Nanobody variants against a bacterial HTH araC/xylS-type domain

An arginine sits at the heart of this site, with a glutamate beside it and a second arginine one helical turn further on. They belong to an HTH araC/xylS-type domain-containing protein from bacteria, and the binder is a nanobody. All structures and outcomes here are computational predictions, not measurements, and experiments could disagree with them.

Target sequence: MLLSKSGDTLFNLADQEGRYGRIAAVLQEIHTNYSSTLNVADLANAANMSVSSFHTAFRNVTLESPIQYIKKVRLNKGRELICFQGKRVNEAADMVGYSSAAQFSREFKRQFNLAPKDAAHQAA
Starting binder sequence: QVQLVESGGGLVQAGGSLRLSCAASRSSVRLYEMGWYRQAPGKQRELVADIITDGSTNYADSVKGRFTIARDNAKNTAYLQMNSLKPEDTAVYYCNAEDANRINEELWGQGTQVTVSS

The two are predicted to dock like this:
């Protein structure tokens, strides 16, 4: 019975698994609800973490900040809508949670090195 | 509520330089993107330059080589160095930012006038 000598280590592993599990649940939330209004304070609260601790934990799991991750999810879905479902750029932007089509197009180009309208042409 | 405070606008001769600054009113805010837009009378507001937290930049073709954007992440401040100014650069310049915690919600300054005389 050496559990008392290993208790701190076992507790630390269980705590880390709990943090990973809470971050994994947040990632599922992001992938399920990417088009809804997302707020890092709300995600951190759902993970039972401060905003600062959430940023650290999120980066440890994903290697990205929460905003970078969410934007990539939205932009990848936007590209699918444009390239494979024939949506107009304004429609795709709205469907993935952008209120500004101009912001969507700018960020899309930064992510994919291609304007949304040009991505539609290449997929055709 | 976070406010963006702009400074550095004014009147300058063609070929001259100006440096615009934009600071967030609170140092505790996390800003992901900061940038500058401009709007001349009767025209749509257009991107001039932006920069994100990793230092990646984007410039309008009309200002490449003449304008430089930089940021100080610790101070939540962006700077736009404008060199070789032309009369067509005359516009109201607006600071823009995105709070890293409020995804796809843009913040705007009140604008500063830049006038380039021939």
């Amino acid at each position: 019975m050496l559990l008392s000598k290993s208790g701190d280590t076992l507790f630390n592993l269980a705590d880390q698994e709990g943090r990973y599990g809470r971050i994994a649940a947040v990632l599922q939330e992001i992938h399920t609800n990417y088009s809804s209004t997302l707020n890092v304070a709300d995600l951190a609260n759902a993970a039972n973490m401060s905003v600062s601790s959430f940023h650290t934990a999120f980066r440890n799991v994903t290697l990205e900040s929460p905003i970078q991750y969410i934007k990539k999810v939205r932009l990848n879905k936007g590209r699918e809508l444009i390239c494979f479902q024939g949506k107009r750029v304004n429609e795709a932007a709205d469907m993935v949670g952008y209120s500004s089509a101009a912001q969507f197009s700018r960020e899309f180009k930064r992510q994919f090195n291609l304007a949304p309208k040009d991505a539609a042409h290449q997929a055709a | 509520q976070v406010q963006l405070v702009e400074s550095g606008g004014g009147l300058v001769q063609a070929g001259g330089s100006l440096r615009l600054s934009c600071a967030a009113s609170r140092s505790s805010v996390r800003l992901y993107e900061m940038g500058w837009y401009r709007q001349a009378p009767g025209k749509q507001r257009e991107l001039v330059a932006d920069i994100i937290t990793d230092g990646s930049t984007n410039y309008a073709d009309s200002v490449k080589g003449r304008f430089t954007i930089a940021r100080d992440n610790a101070k939540n401040t962006a700077y736009l160095q404008m060199n070789s100014l032309k009369p067509e650069d005359t516009a109201v310049y607006y600071c823009n930012a995105e709070d890293a915690n409020r995804i796809n919600e843009e913040l705007w300054g009140q604008g500063t006038q830049v006038t380039v005389s021939s």

Numbering runs sequentially along each chain shown, not by an antibody scheme. The three target residues above are R106, E107 and R110. In the starting model, binder residues E33 and D50 formed salt bridges with both arginines, and E98 formed one with target K71. Each variant below is compared with the reference, meaning the best design up to that point.

1. This variant combined Y32L in CDR1 with N104W in CDR3. It ranked far lower than the reference, here the starting design, which was retained. Y32 had packed against target I67, Q68 and K71, while N104 had hydrogen-bonded to target K71 and packed against target Y98. The model could not place the variant reliably, so its new contacts cannot be read. One likely factor is that leucine lacks the ring and hydroxyl that let tyrosine suit both greasy and polar neighbors.

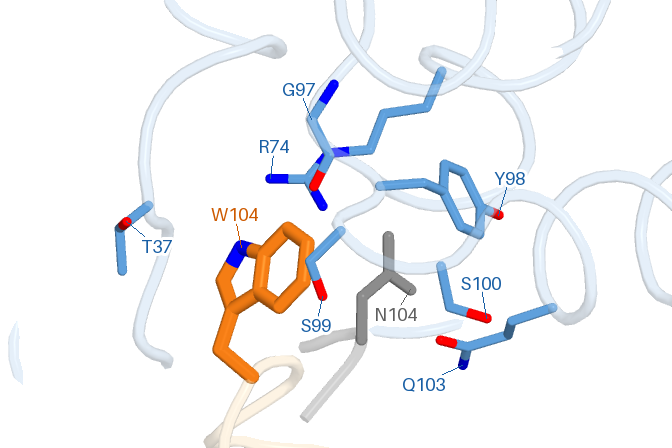
N104W laid onto the earlier design's pose, with the old side chain gray, the new one orange and target residues, including R74, Y98 and Q103, blue. Dashes in these pictures mark polar contacts in a single prediction; the discussion ignores those that don't recur across predictions.

2. Two CDR3 replacements, N101L and E105G, came next. Together they were predicted to destabilize the complex severely, and the reference stood. N101 had bonded backbone to backbone with target V40, packed on it, and hydrogen-bonded to H55; E105 had only grazed T37. No dependable pose emerged for the variant. Leucine's side chain cannot hydrogen-bond, which probably cost the link to H55.

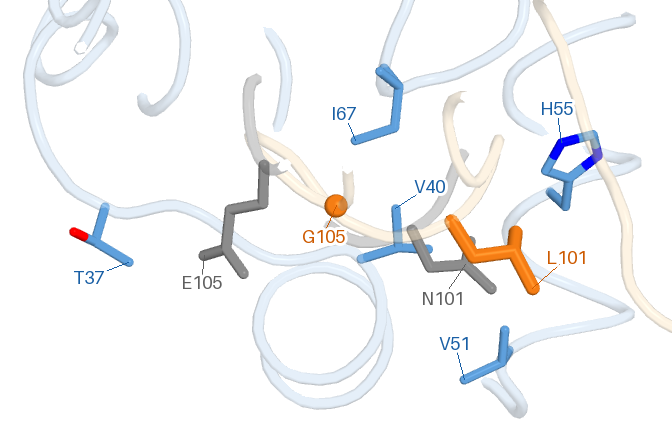
N101L and E105G, drawn with target residues T37, V40, V51, H55 and I67.

3. Here R30N in CDR1 was paired with E98Y in CDR3. Predicted affinity was much lower, so neither replacement was kept. R30 had packed on target H55. E98 had packed on I67 and formed its salt bridge with K71, despite lying near the like-charged E107. The variant's placement was too uncertain to interpret, but uncharged tyrosine could not have replaced that salt bridge, a plausible part of the loss.

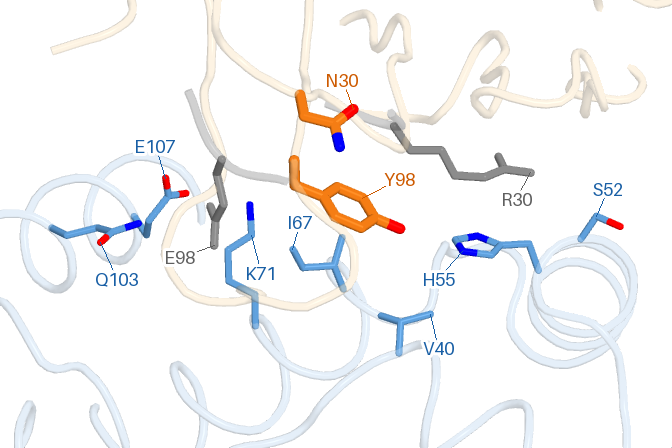
R30N and E98Y, drawn with target residues including H55, I67, K71 and E107.

4. This variant carried N101D and N104G, both in CDR3. It was predicted to stabilize the complex greatly and became the new reference. D101 preserved every contact N101 had made with V40 and H55, whereas G104 gave up the contacts with K71 and Y98. Elsewhere, I52 now packed on target R110, A100 packed on I67, and I103 gained a backbone-to-backbone hydrogen bond with L38; E106 lost its packing on Q103 and its salt bridge with R106. Small glycine may have let the loop settle differently, but the benefit cannot be assigned to either replacement alone.

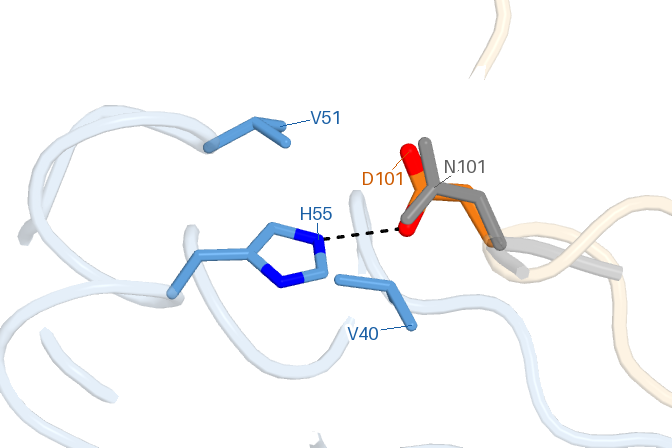
N101D, drawn with target residues V40, V51 and H55.

5. D101I and I103T altered the same loop. The pair was predicted to be highly damaging, and the reference remained. D101 had held V40 and H55, while I103 had packed on target I67 and I70 and bonded through its backbone to L38. The model reached no firm pose for the variant. Isoleucine at 101 offers no side-chain hydrogen bond for H55, which may have contributed.

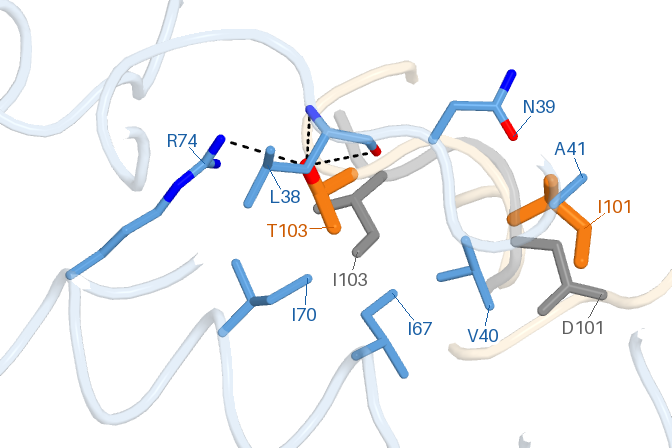
D101I and I103T, drawn with target residues including L38, V40, I67 and I70.

6. E98W and D101Y put two aromatic residues into CDR3. Predicted binding was greatly reduced, and the reference was unchanged. The residues replaced had served K71 and I67 (E98) and V40 and H55 (D101). Again the pose was not trustworthy enough to show what took their place. Both replacements removed a negative charge, and the loss of E98's charge beside K71 is a reasonable suspect.

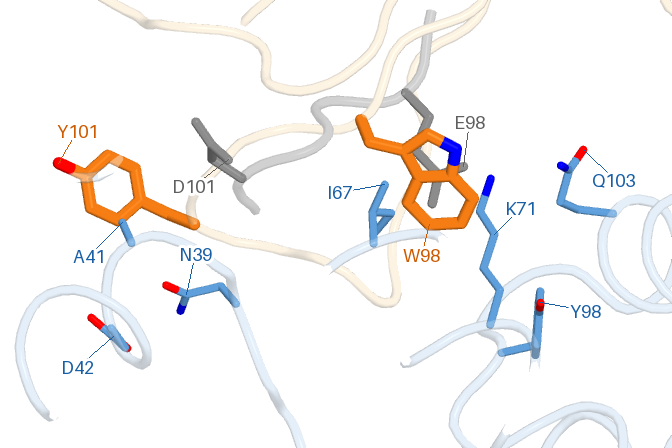
E98W and D101Y, drawn with target residues including N39, I67, K71 and Q103.

7. S56D in CDR2 was combined with E106Q in CDR3. The variant ranked higher, by a plain margin, and became the reference. Yet the direct contacts hardly moved: residue 56 still only brushed target R110, and residue 106 still only brushed Q103. The contacts therefore do not explain the gain. A negative charge near R110 is chemically sensible, but the two effects were not separated.

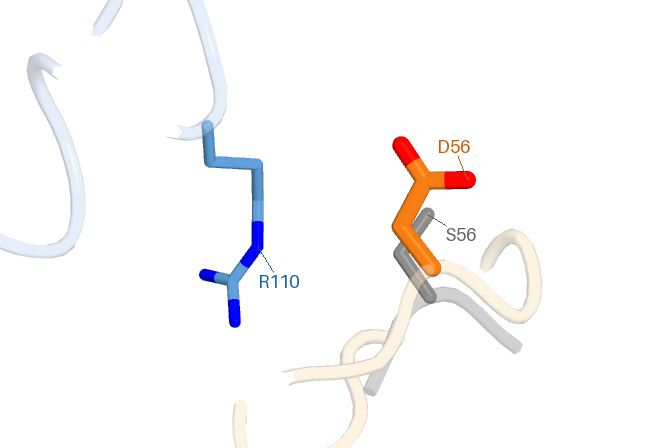
S56D, drawn with target residue R110.

8. Four replacements arrived together: Y32P in CDR1, and D50Y, D56Y and T57A in CDR2. The set was predicted to be severely damaging and was not carried forward. Y32 had covered I67, Q68 and K71, and D50 had formed salt bridges with R106 and R110; D56 merely brushed R110, and T57 had no steady contact. The variant had no reliable pose. Removing two acids near a pair of arginines probably hurt, though proline at 32 may have mattered as much.

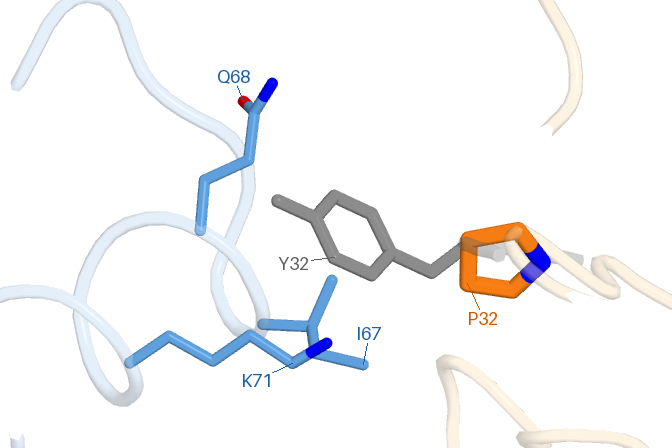
Y32P, drawn with target residues I67, Q68 and K71.

9. I52Y in CDR2 was joined by A100E in CDR3. Predicted affinity was far lower, and the reference stayed. This pose could be read: Y52 packed on target E107 and R110 and hydrogen-bonded to E107, while E100 still packed on I67, as A100 had. R30 gained a hydrogen bond to H55, and D54 and D56 gained salt bridges with R110, although D50 lost its own with R110. So many apparent gains do not account for the poor result.

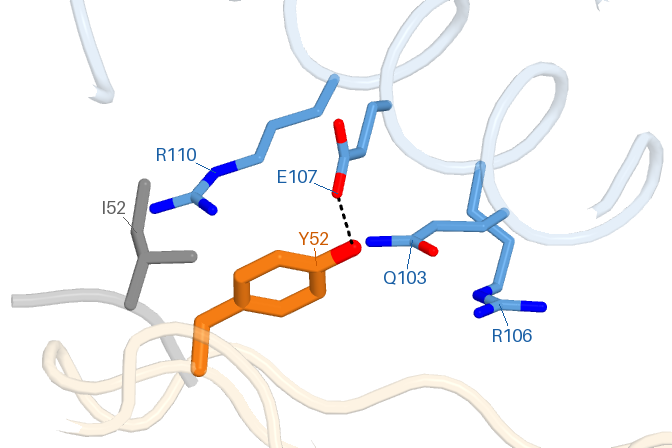
I52Y, drawn with target residues Q103, R106, E107 and R110.

10. With R30Y in CDR1, I52Y was tested in different company. The variant ranked lower, though not drastically so, and was dropped. Y30 lost R30's packing on H55. Y52 packed on R106 and E107 and hydrogen-bonded to E107, where I52 had packed on R110. The whole binder shifted: Y32 left Q68 and L47 left R106, even as D54 and D56 gained salt bridges with R110 and R106 respectively. Losing the long arginine side chain at 30 may have contributed, but the pair was not separated.

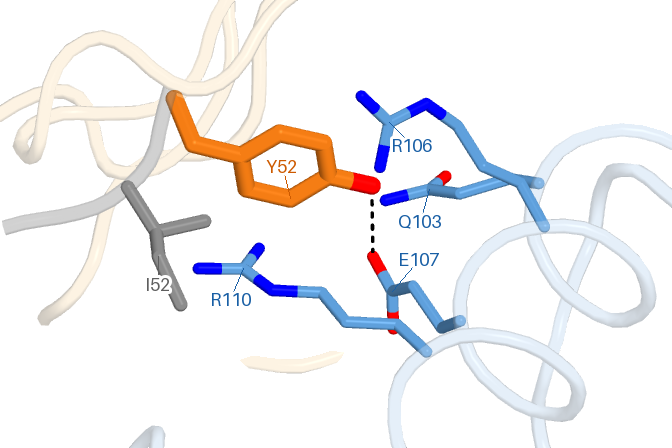
I52Y, drawn with target residues Q103, R106, E107 and R110.

11. R30E and Y32G in CDR1 were combined with D99N and D101E in CDR3. The complex was predicted to be strongly destabilized, leaving the reference in place. E30 and G32 only grazed H55 and I67, N99 lost a marginal touch on I67, and E101 kept just the backbone bond with V40. New contacts included a salt bridge between E33 and K71. Glycine has no side chain with which to cover the patch Y32 had filled, a probable source of some of the loss.

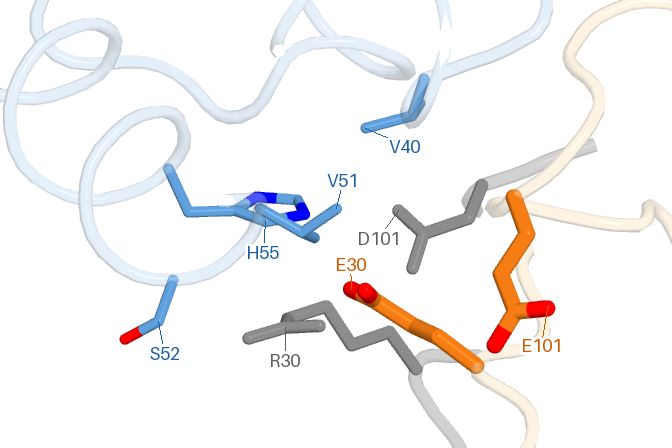
R30E and D101E, drawn with target residues V40, V51, S52 and H55.

12. This variant brought together E33Y in CDR1, I52Y and N58F in CDR2, and A100E in CDR3. It was predicted to be advantageous, a plain improvement, and became the reference. E33 had sat close to like-charged E107; Y33 packed on Q103 instead. Y52 packed on R106 and R110, F58 packed on R106, and E100 remained on I67. D54 gained a salt bridge with R110, while D50 lost one there and R30 left H55. I52Y and A100E had fared badly as a pair against the same reference, so adding E33Y and N58F together reversed the prediction. An aromatic neighbor for R106 may be part of the reason.

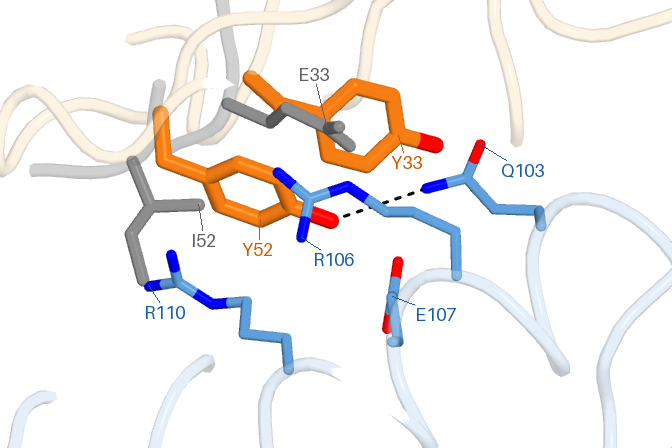
E33Y and I52Y, drawn with target residues Q103, R106, E107 and R110.

13. Y52N and D56E in CDR2 accompanied E100S and I103M in CDR3. Predicted binding was sharply reduced, and the reference held. N52 only grazed R110, and E56 packed there without the salt bridges D56 had made with R106 and R110. S100 stayed on I67; M103 reached K71 and R74 but lost P66 and the backbone bond to L38. The pose shifted, and D54 lost its salt bridge with R110. Asparagine's lack of a ring probably weakened the packing at 52.

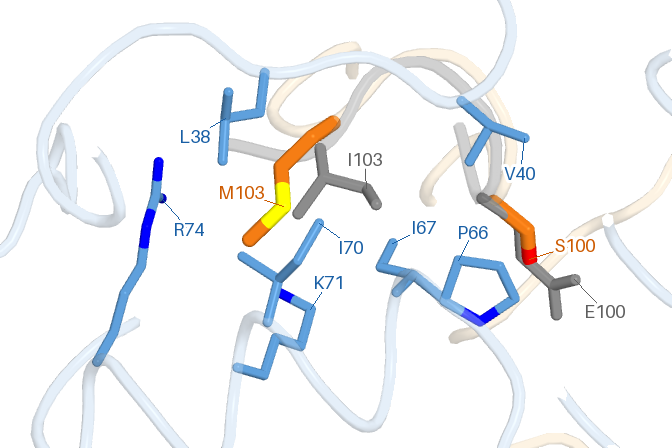
E100S and I103M, drawn with target residues including L38, P66, I67, I70 and R74.

14. Y32I, Y33W, D101E and R102D spanned CDR1 and CDR3. The variant ranked far lower, and none was adopted. I32 kept only I67 of Y32's three neighbors, whereas W33 still packed on Q103 and E101 retained all of D101's contacts. D102 even gained a hydrogen bond to N39. Elsewhere, E98 left I67, and Q106 lost S99 and Q103. The smaller, nonpolar side chain at 32 is one plausible cause among several.

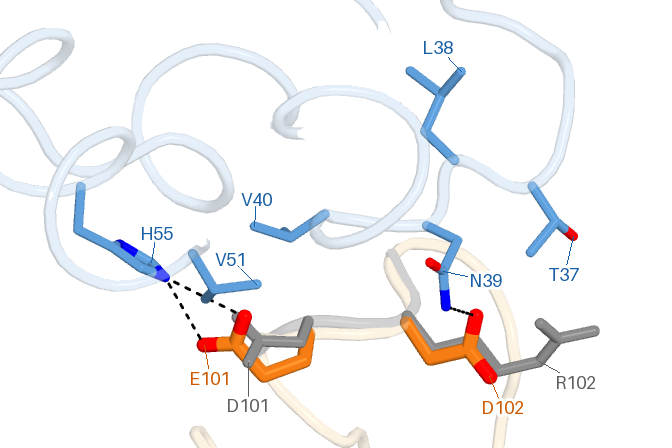
D101E and R102D, drawn with target residues including L38, N39, V40 and H55.

15. The replacements here were Y33P, Y52R, D101N and Q106E. They were predicted to be very damaging in combination, and the reference was kept. P33 lost Q103, and R52 packed on R110 despite their like charges. N101 reproduced D101's contacts, while E106 kept Q103 but lost the hydrogen bond to S99. The pose shifted, and D54 again lost R110. Placing arginine against arginine was probably unfavorable.

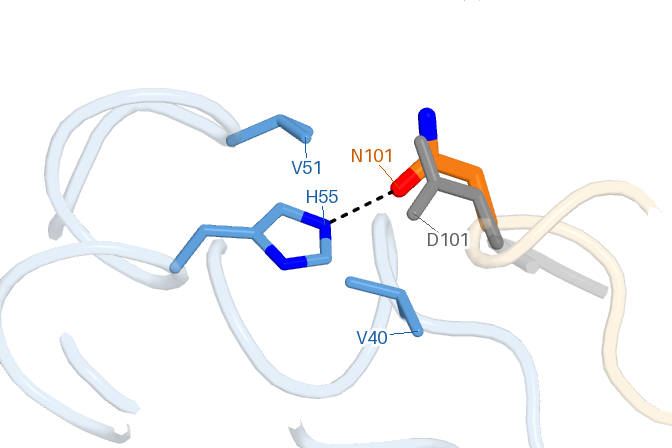
D101N, drawn with target residues V40, V51 and H55.

The best design overall was variant 12, which carried E33Y, I52Y, S56D, N58F, A100E, N101D, N104G and E106Q. It ranked far higher than the starting design, with a confidently modelled interface.

Final binder sequence: QVQLVESGGGLVQAGGSLRLSCAASRSSVRLYYMGWYRQAPGKQRELVADIYTDGDTFYADSVKGRFTIARDNAKNTAYLQMNSLKPEDTAVYYCNAEDEDRIGEQLWGQGTQVTVSS

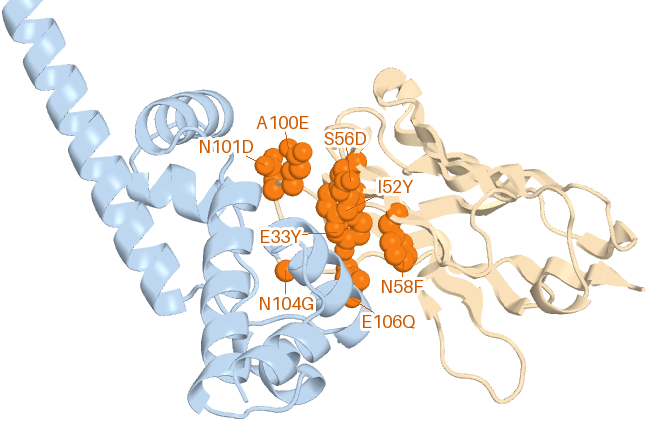
The whole final complex, with the target pale blue, the binder pale orange, and side chains that differ from the start shown as orange spheres.

The predictions favor acids facing R106 and R110. In the final model D50, D54 and D56 filled that role, and variants that replaced D50 or D56 ranked far lower, always with other changes present. Aromatic residues at 33, 52 and 58 complemented those acids, but Y52 succeeded only alongside Y33 and F58, so it is best treated as part of a set. Position 32 favored tyrosine against I67, Q68 and K71: leucine, proline, glycine and isoleucine all appeared in much weaker variants. E98 suited K71 better than the aromatics tried there, and I103 suited the greasy surface of I67 and I70 better than threonine or methionine, again with companion changes. At 101, a small polar side chain able to reach both V40 and H55 was favored. Aspartate was the best supported, although asparagine and, once, glutamate kept the same contacts in poor variants, so contacts alone do not settle the choice. What to avoid is bulky or greasy residues at 101, positive charge at 52 facing R110, and loss of the ring at 32. G104 and Q106 each arrived in an improved pair, so their separate value remains open.